The starting design was an antibody Fv, a heavy and a light variable domain, set against an RNase III domain-containing protein from a Candidatus Bathyarchaeota archaeon. All structures and binding effects described here were computed, not observed in experiments.

Target sequence: MMKLFPFVEKFRSLEEVMADHKLAALGDAFVNFVYSLALSKKENRPLGIRVKGSVLSKSLKAAELRGFLPSRIDSHAQADAAEALIVYAWMRNIISINEAISILSEADTATEAFTRLLRVIAERIKKKERKGLF

Starting design: VH: DVQLKQSGSSLVQPSQSLSVTCTVSGFSLTKYGVHWVRQSPGKGLEWLGVIFSFGYAMYNAAFISRLSITKDNSKSQVFFKMNSLQARDTAIYYCARDLNPKVAMDPMAYWGQGTSVTVSS VL: DIQVTQTPSSLSASLGGKVTITCKTSQDIEGFLAWYQHKPGKGPRLLIHYADELQPGIPSRFSGSGSGRDYSFSISNLEPEDIATYYCLQDDLTSTFGGGTKLEIK

Backbone model:
């Protein structure tokens, strides 16, 4: 059986994941696609939309994930870190697209939606790390 | 001293809704998730869903269209609501606390006394 | 959805004997499997989590093992209080109970 994304196994820490610019670029595409699907489900019609960087940076802070980042980084780098983490989690089978759509479509605001998604991801990573699996 | 106390037995007519309140003590709903599980005569134990410490609710896919789990942290109460009950939903319904605080999916360590629910014709 | 197949559905065994119950999952769950004992009129009792970690107060004659998709649970030196229905629970990303195993002592 062939793995689709063997390159994700080369990351040695969440700090490396959240700082990788190429992973963040891929994450930007992933996050916009999945959020568009979540809104399409919620509104019961096709919608294409991009997630604001401010939503992602606020969500990263609310999910208490800034501790993996250097001090005093700007909101654009925080938004990139959120995007990188989300696509990384998907590639590692920590979150599925269907579950991400469900989480994102159930919240009242985009910031709440992404805060919940990031909290789910972080808690799953912590569970696996405690058992030596990440 | 960890306790989960559930509201009492219900007789429900077909197509009606079930509401069960789980009142907890000895721990905080801001630190532990609370699950719902039922035991039916034909199927044994079934996991229905969980509300995590941070307020995210996750449901068994078979029940998601008719199940709502919510909570009030300040009252130490978890609310279970299931709509459109039928005879096959006759079961004992349990709430149960996570084994560990502030984790993702976790096994259930402390259980309520159960709420017997009968769906009559 | 993760399927959980628990076998056998029932067992009959003698006092002092040993029984083994198995659970197989449709995908690798990385050891996130628990075992429960359920007696009529009582809530379920957690015996083992993470495949082989015994809960405090549970006798060492209960044991678990396994990895990946294949997990086993054993009771040695069977006692009358072990009459119950036993369930596995996979708890990786979601939760799914096995179908249960009714244990009778003859």
């Amino acid at each position: 059986m062939m793995k689709l994304f063997p390159f994700v196994e080369k990351f040695r820490s969440l700090e490396e994941v959240m700082a990788d610019h190429k992973l963040a670029a891929l994450g930007d595409a992933f996050v916009n696609f999945v959020y568009s699907l979540a809104l399409s489900k919620k509104e019961n019609r096709p919608l294409g939309i991009r997630v604001k960087g401010s939503v992602l940076s606020k969500s990263l802070k609310a999910a208490e994930l800034r501790g993996f980042l250097p001090s005093r980084i700007d909101s654009h780098a925080q938004a990139d870190a959120a995007e990188a983490l989300i696509v990384y989690a998907w590639m590692r089978n920590i979150i599925s697209i269907n579950e991400a759509i469900s989480i994102l479509s159930e919240a009242d605001t985009a910031t709440e939606a992404f805060t919940r998604l990031l909290r789910v991801i972080a808690e799953r990573i912590k569970k696996k790390e405690r058992k030596g699996l990440f | 001293d960890v306790q989960l106390k559930q509201s009492g037995s219900s007789l429900v007519q077909p197509s009606q809704s079930l509401s069960v309140t789980c009142t907890v003590s000895g721990f905080s709903l801001t630190k532990y998730g609370v699950h719902w599980v039922r035991q039916s005569p034909g199927k044994g134990l079934e996991w229905l869903g969980v509300i995590f410490s941070f307020g995210y609710a996750m449901y068994n896919a078979a029940f998601i269209s008719r199940l709502s789990i919510t909570k009030d942290n300040s009252k130490s109460q978890v609310f279970f609501k299931m709509n459109s009950l039928q005879a096959r939903d006759t079961a004992i319904y349990y709430c149960a606390r996570d084994l560990n605080p502030k984790v993702a999916m976790d096994p259930m360590a402390y259980w309520g006394q159960g709420t017997s629910v009968t769906v009559s014709s | 959805d993760i399927q959980v197949t628990q076998t056998p559905s029932s067992l009959s065994a003698s006092l002092g004997g040993k029984v083994t119950i198995t659970c197989k999952t449709s995908q690798d769950i990385e050891g996130f499997l628990a075992w429960y004992q359920h007696k009529p009129g009582k809530g379920p009792r957690l015996l083992i989590h993470y495949a082989d970690e015994l809960q405090p107060g549970i006798p060492s004659r209960f044991s678990g093992s396994g990895s990946g998709r294949d997990y086993s649970f054993s009771i040695s030196n069977l006692e009358p209080e072990d009459i119950a229905t036993y369930y596995c629970l996979q708890d990786d990303l979601t939760s799914t109970f096995g179908g249960g195993t009714k244990l009778e002592i003859k």

Numbering runs sequentially along each chain, not by an antibody scheme. Binder residues are labelled heavy-chain or light-chain, and unlabelled residues belong to the target.

The Fv sat mainly on a helix rich in lysine and arginine. Heavy-chain F54 lay against R119, V120 and E123, while heavy-chain Y56 hydrogen-bonded to E99 on a neighbouring helix. Backbone groups from both CDR3 loops held K127. Light-chain E30 and D92 formed salt bridges with K128, light-chain E53 paired with K131, and light-chain F32 rested against K127, K131 and L133.

The first swap was heavy-chain G55E, at a CDR-H2 glycine with no lasting target contact. The variant's predicted grip was looser than before. The glutamate only grazed R116, and heavy-chain Y56 lost its hydrogen bond to E99. Glycine allows backbone angles that other residues resist, so the loop may have needed that freedom.

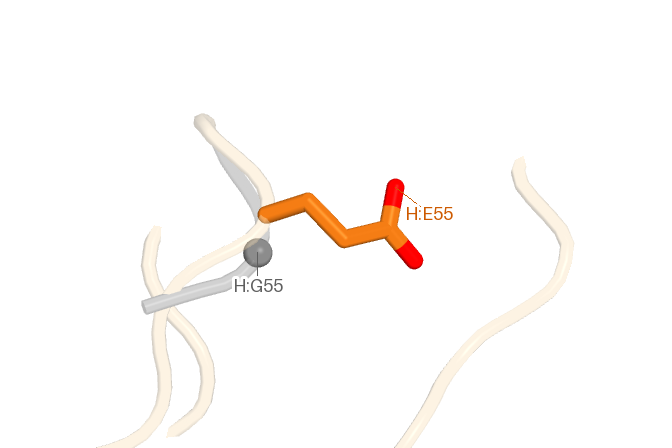
Heavy-chain G55E, with the old residue gray and the new one orange; target residues, blue in the close-ups, are too distant to appear here. Here and below, any dashes link polar atoms that lie close in one sampled model; the text counts only contacts that most of the models share.

Heavy-chain A104P replaced a CDR-H3 alanine nestled against E123 and R124. With proline installed, the Fv was predicted to be an inferior binder. The same neighbours remained, so the contacts offered little explanation. Proline is bulkier and lacks a backbone NH, either of which might matter this close to the helix.

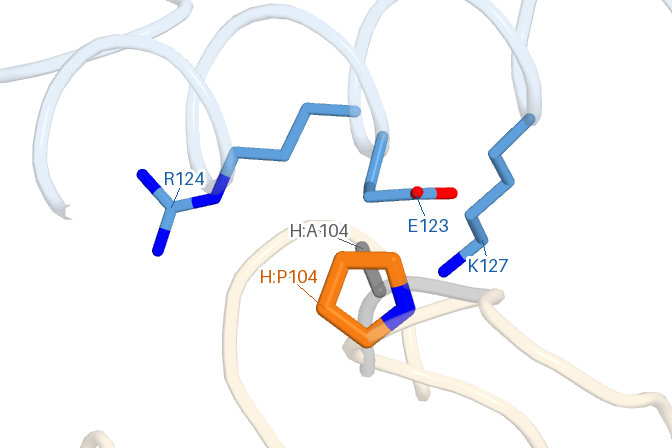
Heavy-chain A104P with E123, R124 and K127.

Light-chain L93W changed a CDR-L3 leucine that leaned on R124. Binding was predicted to improve, and this became the working design. Tryptophan kept R124, reached V120 and hydrogen-bonded to E99, while heavy-chain Y56 shifted from E99 to E106 and settled against R116. A longer side chain with a hydrogen-bond donor probably bridged the two helices better than leucine could.

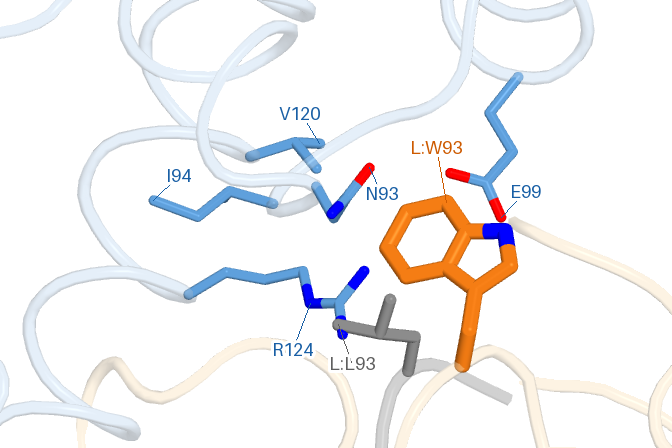
Light-chain L93W with the target's N93, I94, E99, V120 and R124.

Heavy-chain A104Q returned to the alanine, whose backbone now hydrogen-bonded to E123. The variant was modelled as a far worse binder than the working design. It could not be placed reliably on the target, so its contacts were unknown. Together with the proline result, this suggested room for only a small side chain.

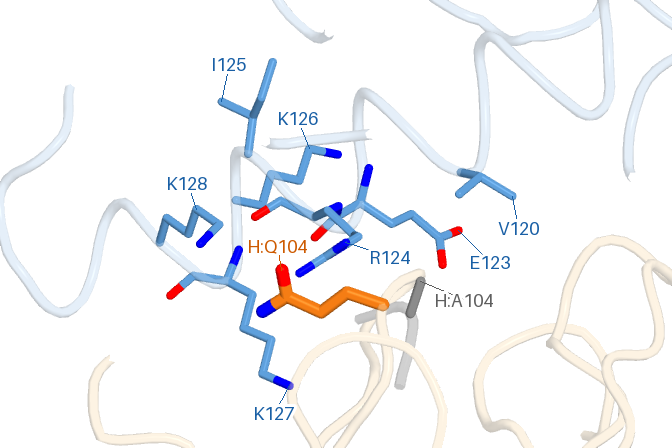
Heavy-chain A104Q laid onto the earlier design's pose, with nearby residues including V120, E123, R124 and K127.

Heavy-chain K102E reversed the charge of a CDR-H3 lysine lying near the similarly positive R119. Its predicted affinity came out ahead, and the swap was kept. The glutamate formed a salt bridge with K126. Removing a positive charge from beside this basic helix probably helped, though this swap alone could not show whether the new bridge added anything.

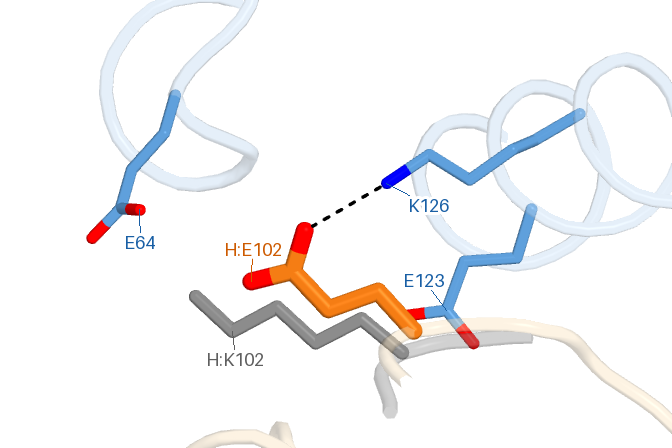
Heavy-chain K102E with E64, E123 and K126.

Heavy-chain F52Y added a hydroxyl to a CDR-H2 ring resting on V120. The computed grip was far looser than before. Tyrosine still touched V120, but heavy-chain Y56 lost E106 and R116, and the heavy-chain A104 backbone let go of E123. Accommodating the hydroxyl may have pushed the surrounding loops out of position.

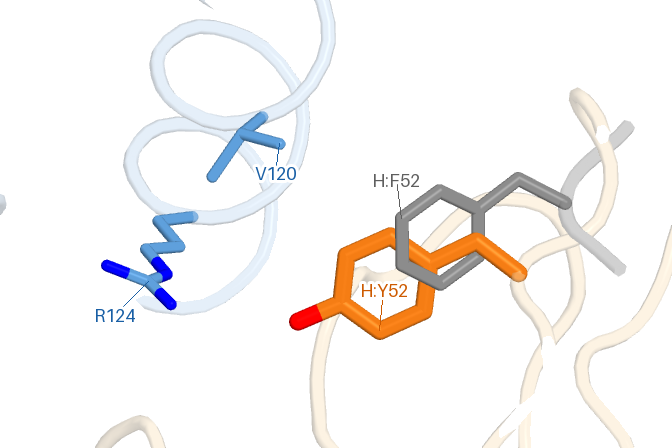
Heavy-chain F52Y with V120 and R124.

Heavy-chain N100L replaced a CDR-H3 asparagine that lay against R130. With leucine installed, the model gave an inferior binder. R130 stayed in contact and nothing else changed noticeably, leaving the cause unclear. The small polar amide may simply have suited the loop better.

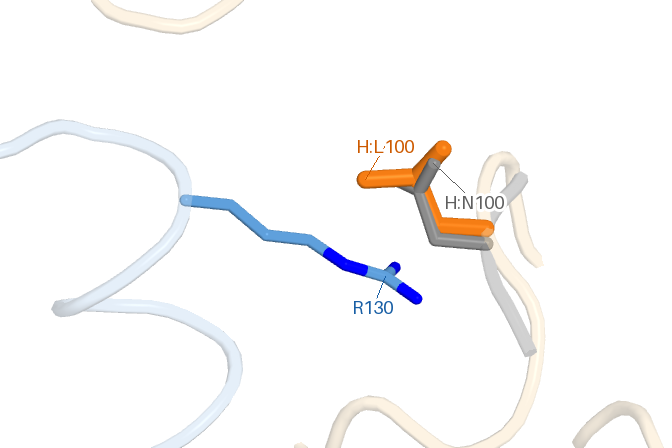
Heavy-chain N100L with R130.

Heavy-chain N100R put arginine in place of that same asparagine beside R130. Binding was predicted to weaken. The swap brought two positive charges together, while light-chain H49 lost a hydrogen bond to K131 and light-chain F32 slipped off L133. Repulsion plausibly contributed, although the leucine result suggested that losing asparagine carried its own cost.

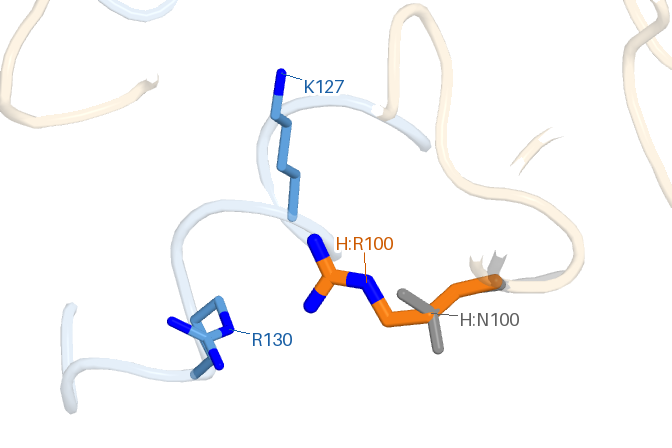
Heavy-chain N100R with K127 and R130.

Heavy-chain D98S changed an aspartate at the base of CDR-H3 that made no regular contact with the target. The variant was predicted to be a better binder and became the working design. Serine did not reach the target either, but heavy-chain F52 took over the E123 contact from heavy-chain F54, and heavy-chain N100 left R130. These shifts did not explain the gain, which may have come indirectly through loop shape.

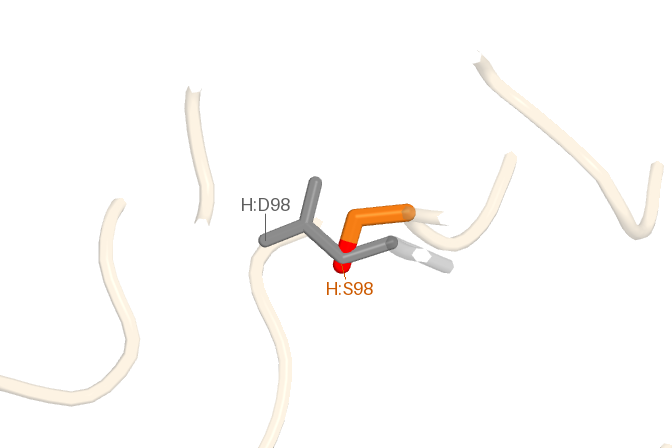
Heavy-chain D98S, with no target residue near enough to draw.

Heavy-chain Y56T removed a tyrosine that hydrogen-bonded to E106 and lay across R116 and V120. Its computed affinity came out behind the working design's. Threonine only brushed R116, and several light-chain contacts also disappeared. It kept a hydroxyl but apparently lacked the ring's reach and surface.

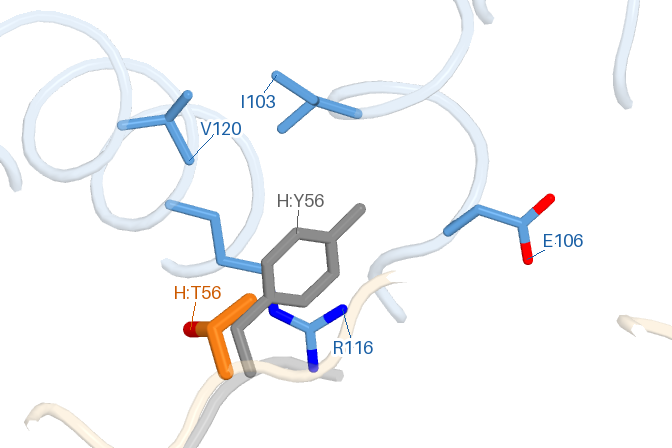
Heavy-chain Y56T with I103, E106, R116 and V120.

Light-chain D91Y replaced a CDR-L3 aspartate that held K127 through both a salt bridge and a backbone hydrogen bond. The predicted grip was far looser than before. Only the backbone bond survived, heavy-chain F52 left V120 and E123, and heavy-chain P101 lost its backbone bond to R130. Lost charge pairing and added bulk probably both disturbed the centre of the interface.

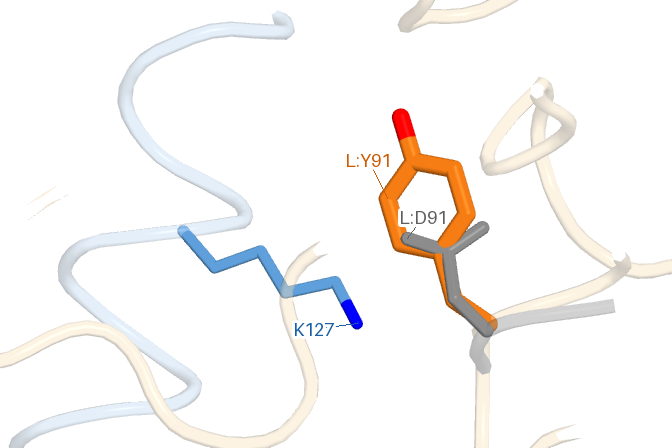
Light-chain D91Y with K127.

Light-chain W93R exchanged the tryptophan spanning E99, I103, V120 and R124. With arginine installed, the Fv was modelled as an equivalent binder, and tryptophan stayed. Arginine formed a salt bridge with E99 and bonded to the backbone of the target's N93. However, it put positive charge beside R124, and light-chain D91 and D92 lost their bridges to K127 and R124. The gains and losses seemed to cancel.

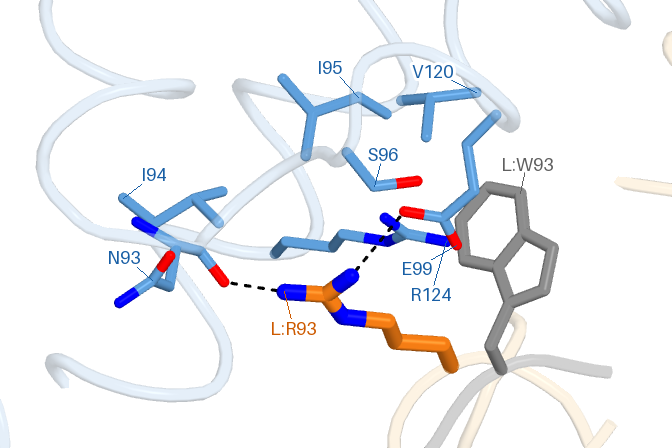
Light-chain W93R with nearby target residues including N93, E99, V120 and R124.

Heavy-chain Y56K revisited the tyrosine touching E106, R116 and V120. Binding was predicted to weaken sharply, and no dependable bound arrangement emerged. Lysine could in principle pair with E106, but it would also sit near R116 and, like threonine, offer no ring. That combination may explain the larger loss.

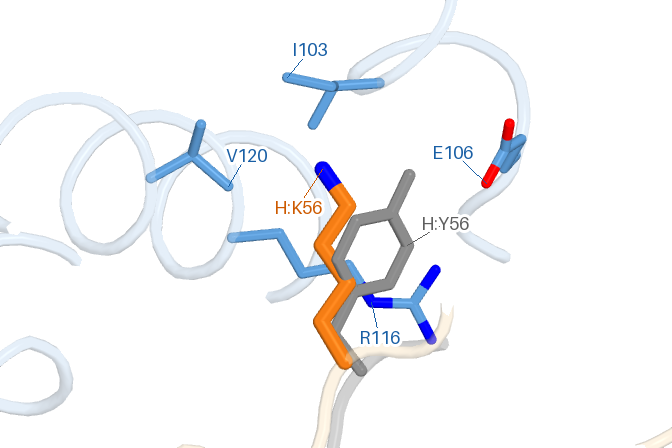
Heavy-chain Y56K laid onto the earlier design's pose, with I103, E106, R116 and V120.

Heavy-chain E102G stripped away the side chain that paired with K126. The variant was predicted to bind about as well as the working design, which kept its glutamate. Glycine made only glancing contact with E123 and K126. The salt bridge thus looked dispensable, and the earlier gain here probably came mostly from removing lysine.

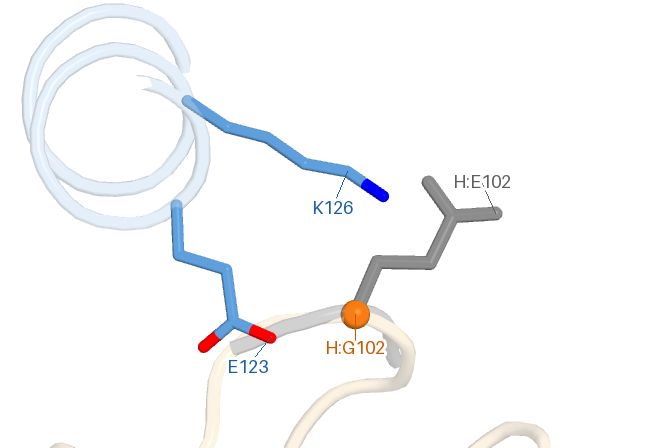
Heavy-chain E102G with E123 and K126.

Heavy-chain A57T enlarged a CDR-H2 alanine that just skimmed E106. Its predicted affinity came out behind. Threonine found no steady partner, neighbouring heavy-chain Y56 lost E106 and R116, and heavy-chain F52 left V120. The branched side chain may have nudged the loop that positioned both rings.

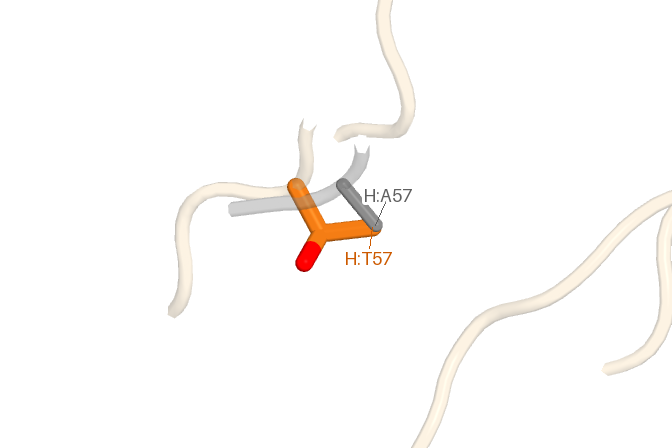
Heavy-chain A57T, with no target residue close enough to show.

Heavy-chain E102D shortened the glutamate bridged to K126. The modelled grip was no tighter or looser than before, so glutamate stayed. Aspartate kept the bridge, and light-chain W93 regained a hydrogen bond to E99. As with glycine, the position seemed tolerant once the positive charge was gone.

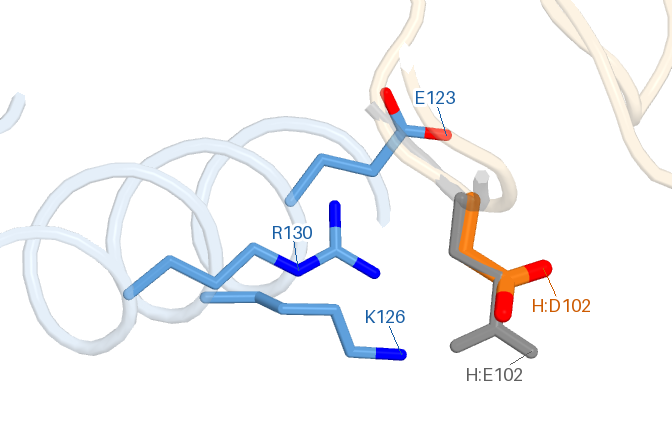
Heavy-chain E102D with E123, K126 and R130.

Heavy-chain M105D replaced a CDR-H3 methionine whose backbone hydrogen-bonded to K127. With aspartate installed, the prediction was an inferior binder. It kept that bond and added a salt bridge with R124, but light-chain D92 lost its backbone bond to R124 and light-chain Y50 left L133. Methionine may have supported the loops internally in a way that a short acid could not.

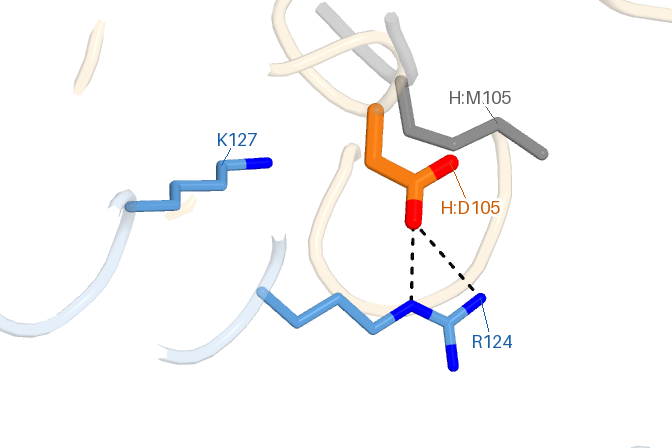
Heavy-chain M105D with R124 and K127.

The best design overall carried light-chain L93W + heavy-chain K102E + heavy-chain D98S. It was predicted to bind far better than the start, with a confidently modelled interface.

Final design: VH: DVQLKQSGSSLVQPSQSLSVTCTVSGFSLTKYGVHWVRQSPGKGLEWLGVIFSFGYAMYNAAFISRLSITKDNSKSQVFFKMNSLQARDTAIYYCARSLNPEVAMDPMAYWGQGTSVTVSS VL: DIQVTQTPSSLSASLGGKVTITCKTSQDIEGFLAWYQHKPGKGPRLLIHYADELQPGIPSRFSGSGSGRDYSFSISNLEPEDIATYYCLQDDWTSTFGGGTKLEIK

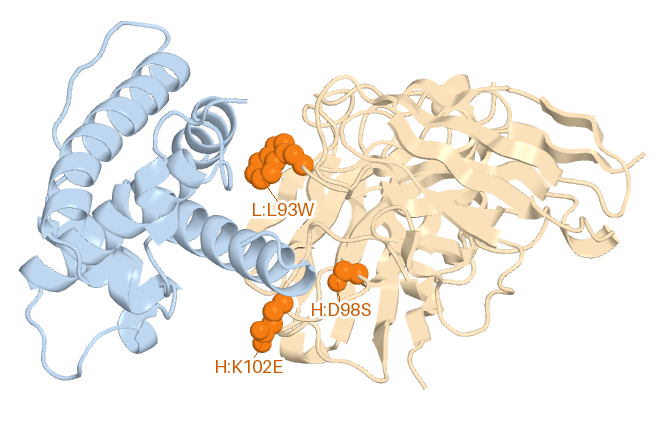
The whole final complex, with the target pale blue, the binder pale orange and the changed side chains as orange spheres.

For this target, the predictions favored aromatic cover around V120 and well-placed acids along the basic helix. Heavy-chain 52 did better as phenylalanine than tyrosine, and heavy-chain 56 did best as a tyrosine reaching E106 and R116. Light-chain 93 wanted a long side chain able to reach E99, with tryptophan and arginine about equal. Light-chain D91 appeared central to holding K127. Light-chain E30, D92 and E53 paired with K128, R124 and K131, and light-chain F32 and Y50 covered K131 and L133, though none of these was swapped.

Within the heavy-chain loops, the predictions favored keeping G55, A57 and A104 small, retaining N100 and M105, and using serine at 98. Heavy-chain 102 accepted either acid or glycine. They argued against positive charge at heavy-chain 56, 100 and 102, and against extra bulk at tight positions. An added acid was no guarantee either, since even a new salt bridge could accompany weaker predicted binding.